Mutational Study of a Nanobody Designed Against a Microbacteriaceae Nucleotidyltransferase Domain

The target was a nucleotidyltransferase domain-containing protein from Microbacteriaceae. The site lay in the C-terminal half of the sequence, where strands, helices and loops presented many acidic side chains among a few arginines and hydrophobic residues. All structures and outcomes were computed, and none was confirmed by experiment.

Target sequence: MQLQHPFRTITPTIDGDVLRVLARSDSWFTVARIRSLAGSGSPEGIRRVLRRLAEQGVVDTQSAGKAVLHKLNRDHLAAPAILELARLDRELHDRIRASLAAFRVAPLFAVLFGSGARLSMRLDSDLDLLLVRDRPASDEWSDDVSELARRIHRWTGNDPRIIEYGRDDIRGAAAEEPLLESIADEGIVLTGSAARFRKEVAGT

Starting nanobody: QVQLVESGGGLVQAGGSLRLSCAASGFTLRGQQMYWYRQAPGKEREWVAAIGPLGRSREYADSVKGRFTISRDNAKNTVYLQMNSLKPEDTAVYYCYVQYYRGYWGQGTQVTVSA

This is the structural model for those sequences.
Amino acid sequence: MQLQHPFRTITPTIDGDVLRVLARSDSWFTVARIRSLAGSGSPEGIRRVLRRLAEQGVVDTQSAGKAVLHKLNRDHLAAPAILELARLDRELHDRIRASLAAFRVAPLFAVLFGSGARLSMRLDSDLDLLLVRDRPASDEWSDDVSELARRIHRWTGNDPRIIEYGRDDIRGAAAEEPLLESIADEGIVLTGSAARFRKEVAGT
Amino acid sequence: QVQLVESGGGLVQAGGSLRLSCAASGFTLRGQQMYWYRQAPGKEREWVAAIGPLGRSREYADSVKGRFTISRDNAKNTVYLQMNSLKPEDTAVYYCYVQYYRGYWGQGTQVTVSA
């Protein structure tokens, strides 16, 4: 799946990209703003989608001066399902957090990184996760990491790439591993403090 | 194709030494946490040693601490286990392991320590 295009899991049409924009905020949108946020589709294509959705009552339309504004009708029977599909990235984060909280030995840090964190995934993109141990390696740790990898694959259809560091390896490691600088700048911290993670990789 | 191949096992007398190798292919060892495990007859597989991506962290099970040394050579894409002061209790099949998208195990190398 592509986390920035959650509806493309179900349908290849731009209807899903338009619905995602409308679902992420309880706000009124112009066609131009929808196009900018969706990152695809012609103005004419987007107007056609909005017309179809308005005909079924899924989208409300309002005039504001010369502008035509559009909003998801959150009272529609379909609205709860649309909102859930629009939030699959948050659902993934919550499931990863819950699995990490169930680890027999909790990681010091867990950081989602790469295209999944930047919201720039292809269908064949990995889901990249950094785990930092505070404790020595163990059978329990290896088993819990392997189970998490299995779950991520089941939840998403994407290949999980889990990188493991010990606390002694991570301190100041940005000097030797440029990837850790990128993770500190762009990563989504799921366990631990983002500020503490940055200090650890920088060695400050 | 990710593959791990262990070598260097054999028969040795108690107090002897062996050096195991784990050759990795289908991925670069650089940047990966690497593990050694062992399985004795009739027992569950147990963790023995781990080495961090940068080689700064080297960790050992209590039963082998001070006798075994894990190391890595990223240029040869290989991890090593130096086993000194071997005991009959160290008799097992030794496996290397990596979590790389999923768990990968080598086929193992037999170590037999005679009294």

Numbering is sequential along each chain rather than by an antibody scheme, so residues numbered above 115 belong to the target. All mutations were made in the binder, each time on the current lead, which was initially the starting nanobody.

Round 1 combined Tyr35Arg and Pro53Gly. Tyr35, in CDR1, had touched the target's Ala137 and hydrogen-bonded to Glu164, while Pro53, in CDR2, rested against Tyr165. Predicted affinity fell sharply, and no reliable binding mode emerged. Replacing proline with glycine may have loosened CDR2, although the arginine could equally have been responsible.

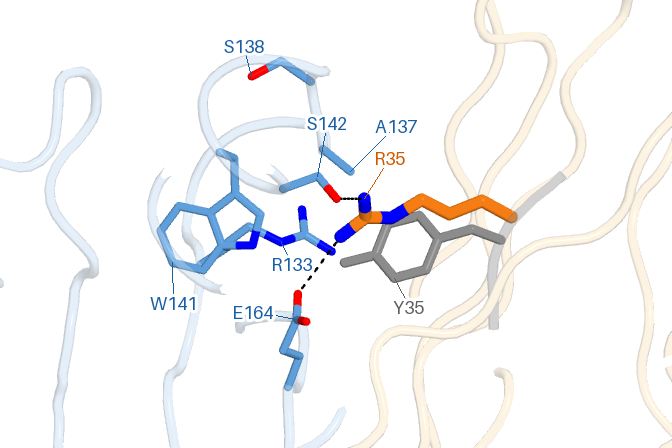
Tyr35Arg near the target's Ala137 and Glu164, with the old side chain gray, the new one orange and target residues blue. Only one of the repeated predictions is pictured each time, with dashes for its possible hydrogen bonds; the text counts only contacts that most of the models share.

Round 2 paired Gly52Tyr in CDR2 with Gln99Lys in CDR3. Gly52 had grazed the target's Asp169, and Gln99 lay against Val145. The pair was predicted to be highly unfavorable, leaving the binder's placement uncertain. Tyrosine may not have fitted where glycine sat, and lysine would have brought a charge beside a hydrophobic residue.

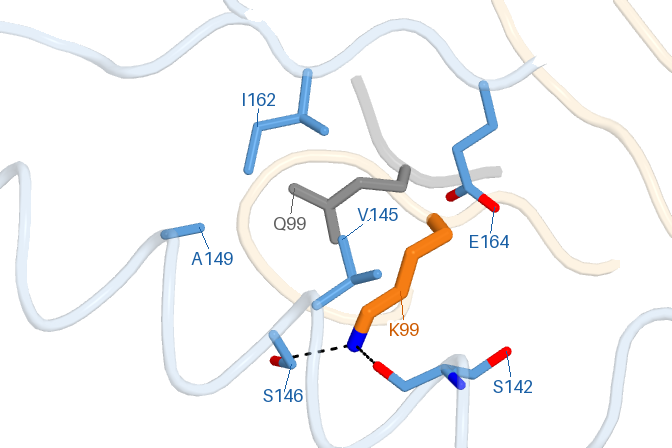
Gln99Lys beside the target's Val145, Ser146 and Ala149.

Round 3 introduced Arg56Ser and Tyr101His. Arg56, in CDR2, had formed a salt bridge with the target's Glu176 and hydrogen bonds to Asp169 and Arg171. Tyr101, in CDR3, had hydrogen-bonded to Asp126 and lain along Asp159, Pro160 and Arg161. The variant lost much of its predicted affinity and could not be placed dependably. Both replacements were shorter and probably could not reach the same partners.

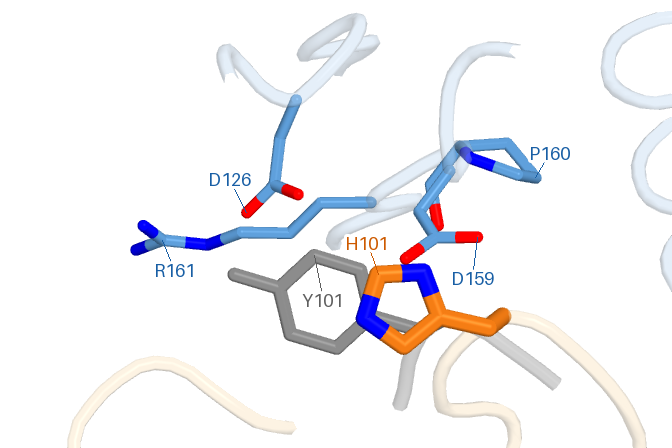
Tyr101His with the target's Asp126, Asp159, Pro160 and Arg161.

Round 4 tested Gln33Val and Ala50Tyr. Gln33, in CDR1, had hydrogen-bonded to the target's Arg133 and touched Glu164, while Ala50, in CDR2, just reached Ala137. Judged against the current lead, the modelled hold was far looser, with no well-defined complex. Valine cannot make that side-chain hydrogen bond, and tyrosine may have crowded the interface.

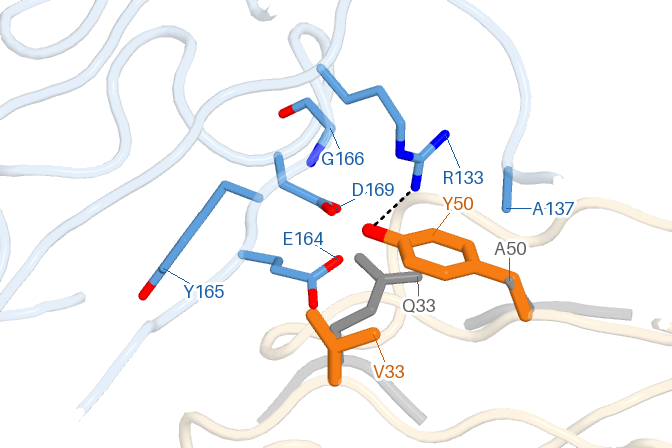
Gln33Val and Ala50Tyr near the target's Arg133, Ala137 and Glu164.

Round 5 joined Gly52Thr, at the glycine bordering the target's Asp169, to Tyr101Phe, at the tyrosine bonded to Asp126. Under these mutations, computed affinity dropped steeply and the orientation was unresolved. Phenylalanine kept the ring but lacked the hydroxyl, suggesting that the hydrogen bond mattered, unless position 52 simply had no room for a side chain.

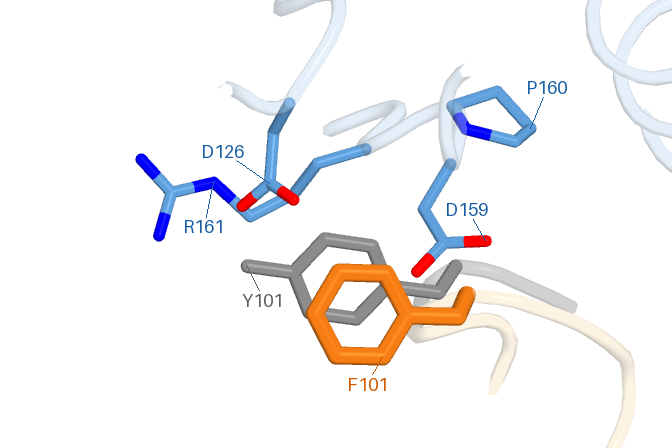
Tyr101Phe facing the target's Asp126 and Asp159 to Arg161.

Round 6 made Thr28Ser and Gln99Tyr. Thr28, in CDR1, had no lasting target contact, whereas Gln99 touched Val145. The combination was predicted to be unfavorable. Ser28 stayed clear of the target, while Tyr99 met Val145, Ala149 and Ile162 and hydrogen-bonded to the Pro160 backbone. Elsewhere, the binder's Leu54 left Tyr165, and hydrogen bonds around Asp169 shifted. The larger ring may have displaced CDR2 indirectly.

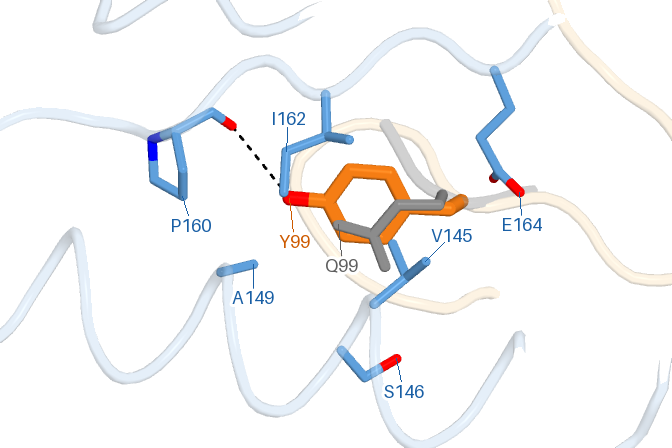
Gln99Tyr among the target's Val145, Ala149, Pro160 and Ile162.

Round 7 brought together Tyr35Phe and Ser57Val. Tyr35 had hydrogen-bonded to the target's Glu164, and the backbone of Ser57, in CDR2, to Asp169. The variant's predicted affinity was much lower, and no convincing complex was obtained. Each mutation removed a hydroxyl, perhaps leaving a nonpolar group against an acidic surface.

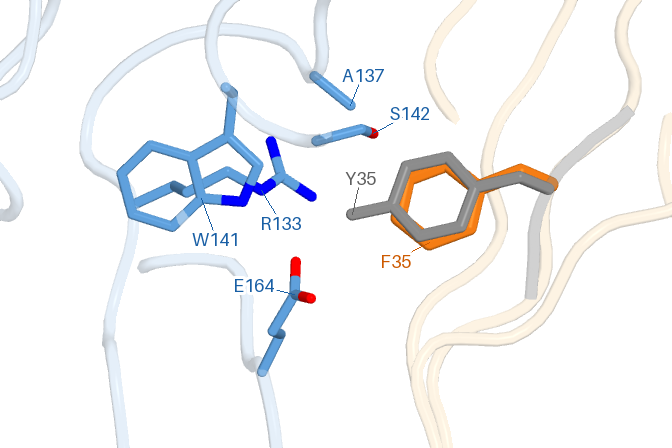
Tyr35Phe near the target's Ala137 and Glu164.

Round 8 examined Pro53Asn and Glu59Asn, both in CDR2. Pro53 had contacted the target's Tyr165, while Glu59 formed a salt bridge with Arg133, touched Pro136 and bonded to the Ala137 backbone. The modelled hold was far looser than the current lead's, and the binder found no settled position. Lost loop rigidity or lost charge could have accounted for this.

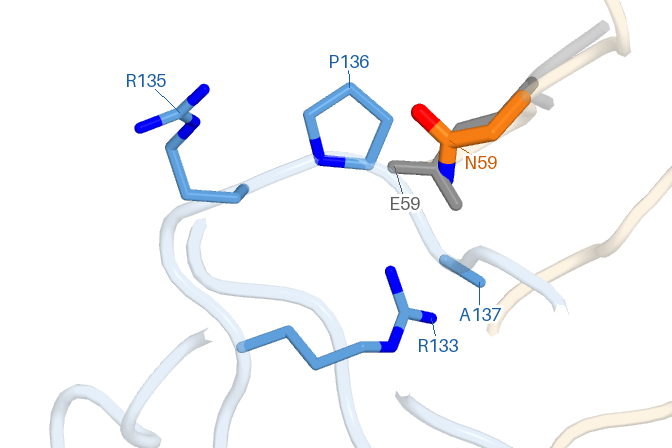
Glu59Asn beside the target's Arg133, Pro136 and Ala137.

Round 9 coupled Gly55Pro with Tyr101Phe. Gly55, in CDR2, had brushed the target's Asp169, and Tyr101 bonded to Asp126. Predicted affinity went down greatly, with no trustworthy geometry. The hydroxyl was again missing, but proline may also have distorted the CDR2 turn.

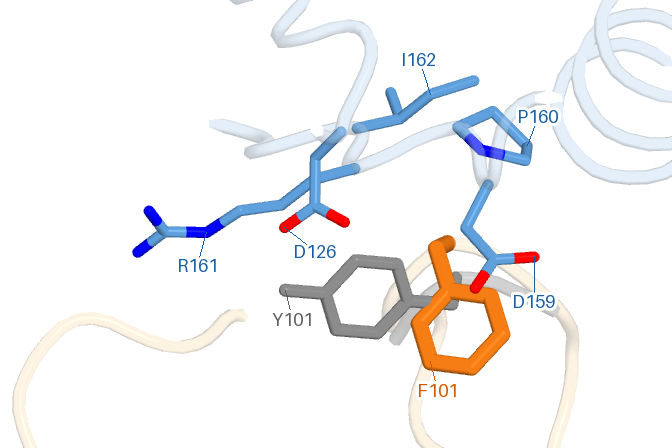
Tyr101Phe overlaid on the earlier design's pose, near the target's Asp126 and Asp159 to Ile162.

Round 10 applied Gln33Trp and Ser57Asn, replacing residues that had hydrogen-bonded to the target's Arg133 and Asp169, respectively. The pair was computed to be strongly unfavorable, and the binding mode was indeterminate. Tryptophan may have been too bulky between Arg133 and Glu164, though the asparagine's share was unknown.

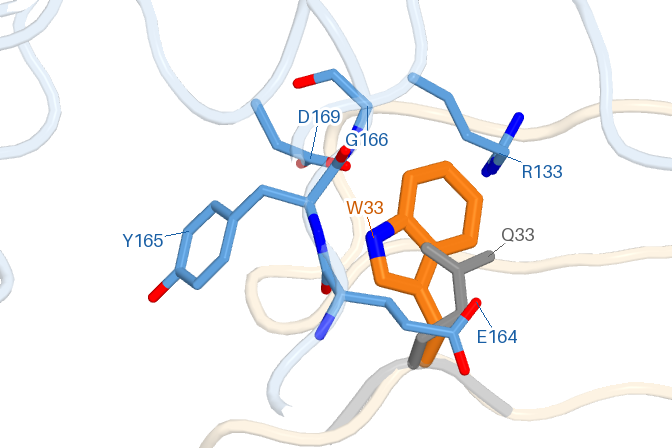
Gln33Trp overlaid on the earlier design's pose, near the target's Arg133 and Glu164.

Round 11 combined Gly31Asn and Ser57Asp. Gly31, in CDR1, had only skimmed the target's Ile163, and Ser57 made its backbone bond to Asp169. The variant gained predicted affinity and became the current lead. Asn31 hydrogen-bonded to Tyr165 and Glu177 and touched Leu179, while the neighboring Arg30 acquired a salt bridge with Glu177. Asp57 lay against Gly166 and bonded to the backbone of Asp168 and Asp169. These bonds plausibly outweighed the repulsion between nearby aspartates, but neither mutation could be credited alone.

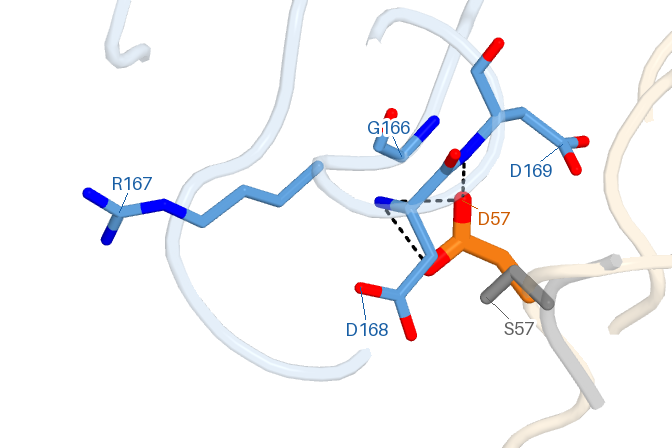
Ser57Asp against the target's Gly166 to Asp169.

Round 12 paired Thr28Ser with Tyr35Thr. Thr28 still made no steady contact, while Tyr35 touched and hydrogen-bonded to the target's Glu164. The modelled hold was firmer, and this variant took over as the current lead. Neither new residue engaged the target consistently. The framework residue Tyr37 switched its hydrogen bond from Ser142 to Asp139, Tyr101 regained Pro160, and Glu59 lost its salt bridge. A small residue at position 35 may have let the binder settle differently, though the contacts did not clearly explain the gain.

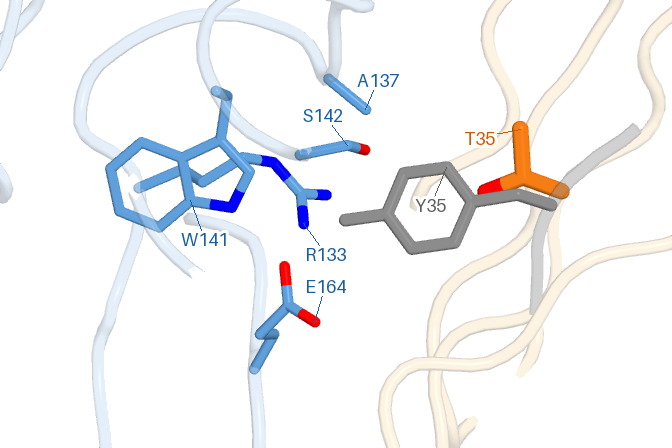
Tyr35Thr near the target's Ala137, Ser142 and Glu164.

Round 13 introduced Arg30Leu and Tyr101Asp, replacing the partners of the target's Glu177 and Asp126, respectively. Under this pair, predicted affinity went down. Leu30 scarcely reached Glu177, and Asp101 kept only a contact with the like-charged Asp159. The lost salt bridge, the lost ring and the added repulsion probably all contributed.

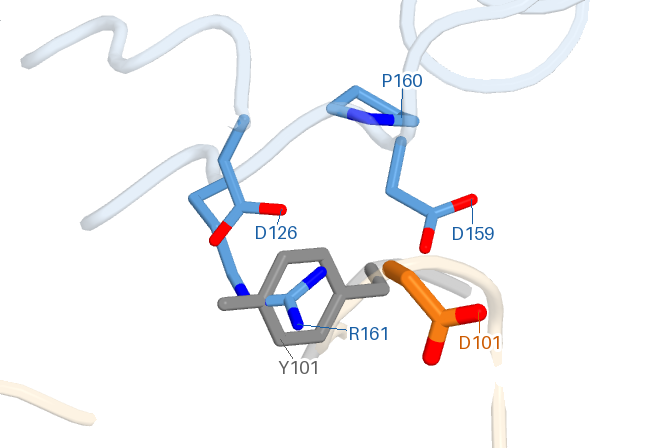
Tyr101Asp with the target's Asp126, Asp159, Pro160 and Arg161.

Round 14 tested Arg30Leu with Leu54Pro. Arg30 had paired with the target's Glu177, while Leu54, in CDR2, nestled among Tyr165, Asp169, Ala173 and Glu177 and made a backbone bond to Asp169. The combination was predicted to be very unfavorable and gave no credible complex. Beyond the missing charge, proline may have disrupted the loop's packing and backbone geometry.

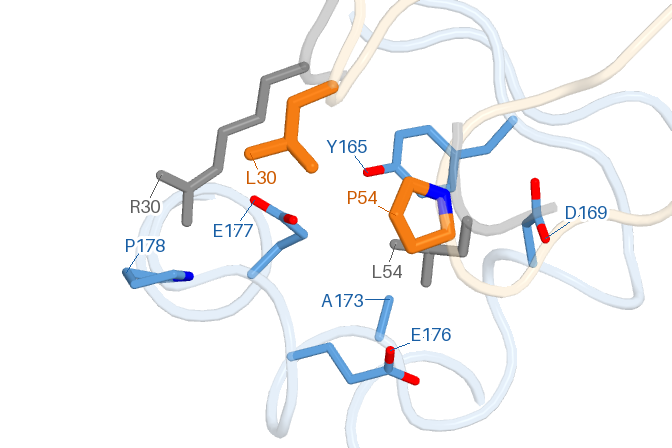
Leu54Pro and Arg30Leu overlaid on the earlier design's pose, near the target's Tyr165, Asp169, Ala173 and Glu177.

Round 15 made Asp57Thr and Tyr101Leu. Asp57 had gripped the target's Asp168 and Asp169 backbone, and Tyr101 spanned Asp126 and Asp159 to Arg161. The variant lost predicted affinity. Thr57 still bonded to Asp169 but no longer to Asp168, and Leu101 touched only Arg161. The binder's Arg102 gained a salt bridge with Asp159, which apparently did not compensate.

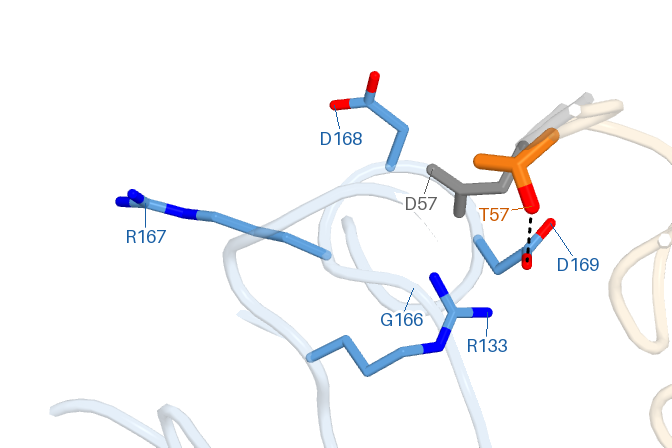
Asp57Thr beside the target's Gly166, Asp168 and Asp169.

Round 16 examined Gln32Asn in CDR1 and Tyr97Phe in CDR3. Gln32 had lightly touched the target's Ile163, and Tyr97 had grazed Ser142 and Ser146. Compared with the current lead, the modelled hold was looser. Asn32 made no steady contact and Phe97 just reached Ser146, while Gln99 gained a bond to Ser146 and Tyr37 lost its packing against Asp139. These small shifts offered no clear explanation.

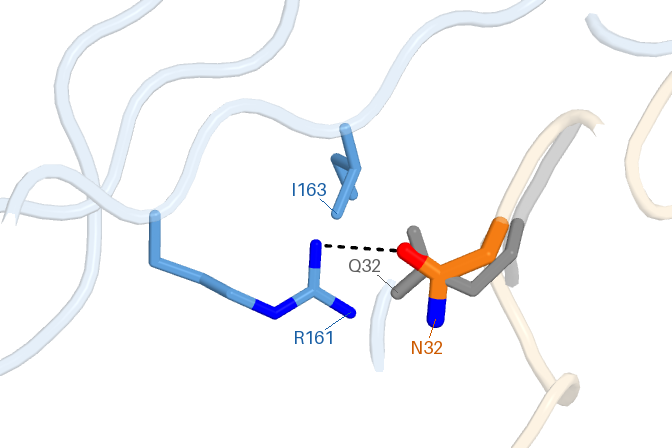
Gln32Asn near the target's Arg161 and Ile163.

The best design was therefore that of round 12, carrying Thr28Ser, Gly31Asn, Tyr35Thr and Ser57Asp. Its predicted binding was far better than that of the starting nanobody, although its interface was modelled with only moderate confidence.

Final nanobody: QVQLVESGGGLVQAGGSLRLSCAASGFSLRNQQMTWYRQAPGKEREWVAAIGPLGRDREYADSVKGRFTISRDNAKNTVYLQMNSLKPEDTAVYYCYVQYYRGYWGQGTQVTVSA

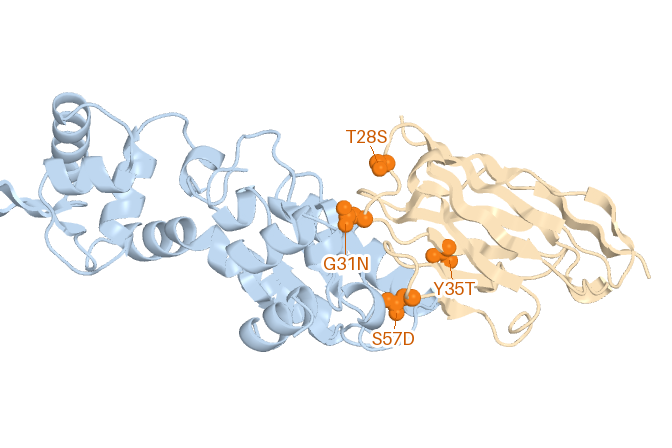
The final complex, with the target pale blue, the binder pale orange and side chains differing from the start as orange spheres.

The predictions favored a binder whose CDR2 hydrogen-bonded closely to the target's Asp168 and Asp169, with aspartate at position 57, glycine at 52 and 55, and Pro53 and Leu54 covering Tyr165. They favored arginines at 30 and 56 opposite Glu177 and Glu176, asparagine at 31 bridging Tyr165 and Glu177, and glutamine at 33 facing Arg133. Across the interface, the binder's Tyr37 and Trp47 covered Ala137 to Asp139, Glu59 met Pro136, and Gln99 met Val145. Tyrosine at 101 appeared especially valuable, offering both a ring and a hydroxyl for Asp126, and every variant replacing it fared worse. Position 35 accepted a small polar residue without needing direct contact.

Because the mutations came in pairs, these individual preferences remained inferences. On that basis, the predictions argued against bulky replacements at 33, 50, 52 and 99, new prolines at 54 or 55, and removal of Pro53 or of the arginines facing the target's acidic surface.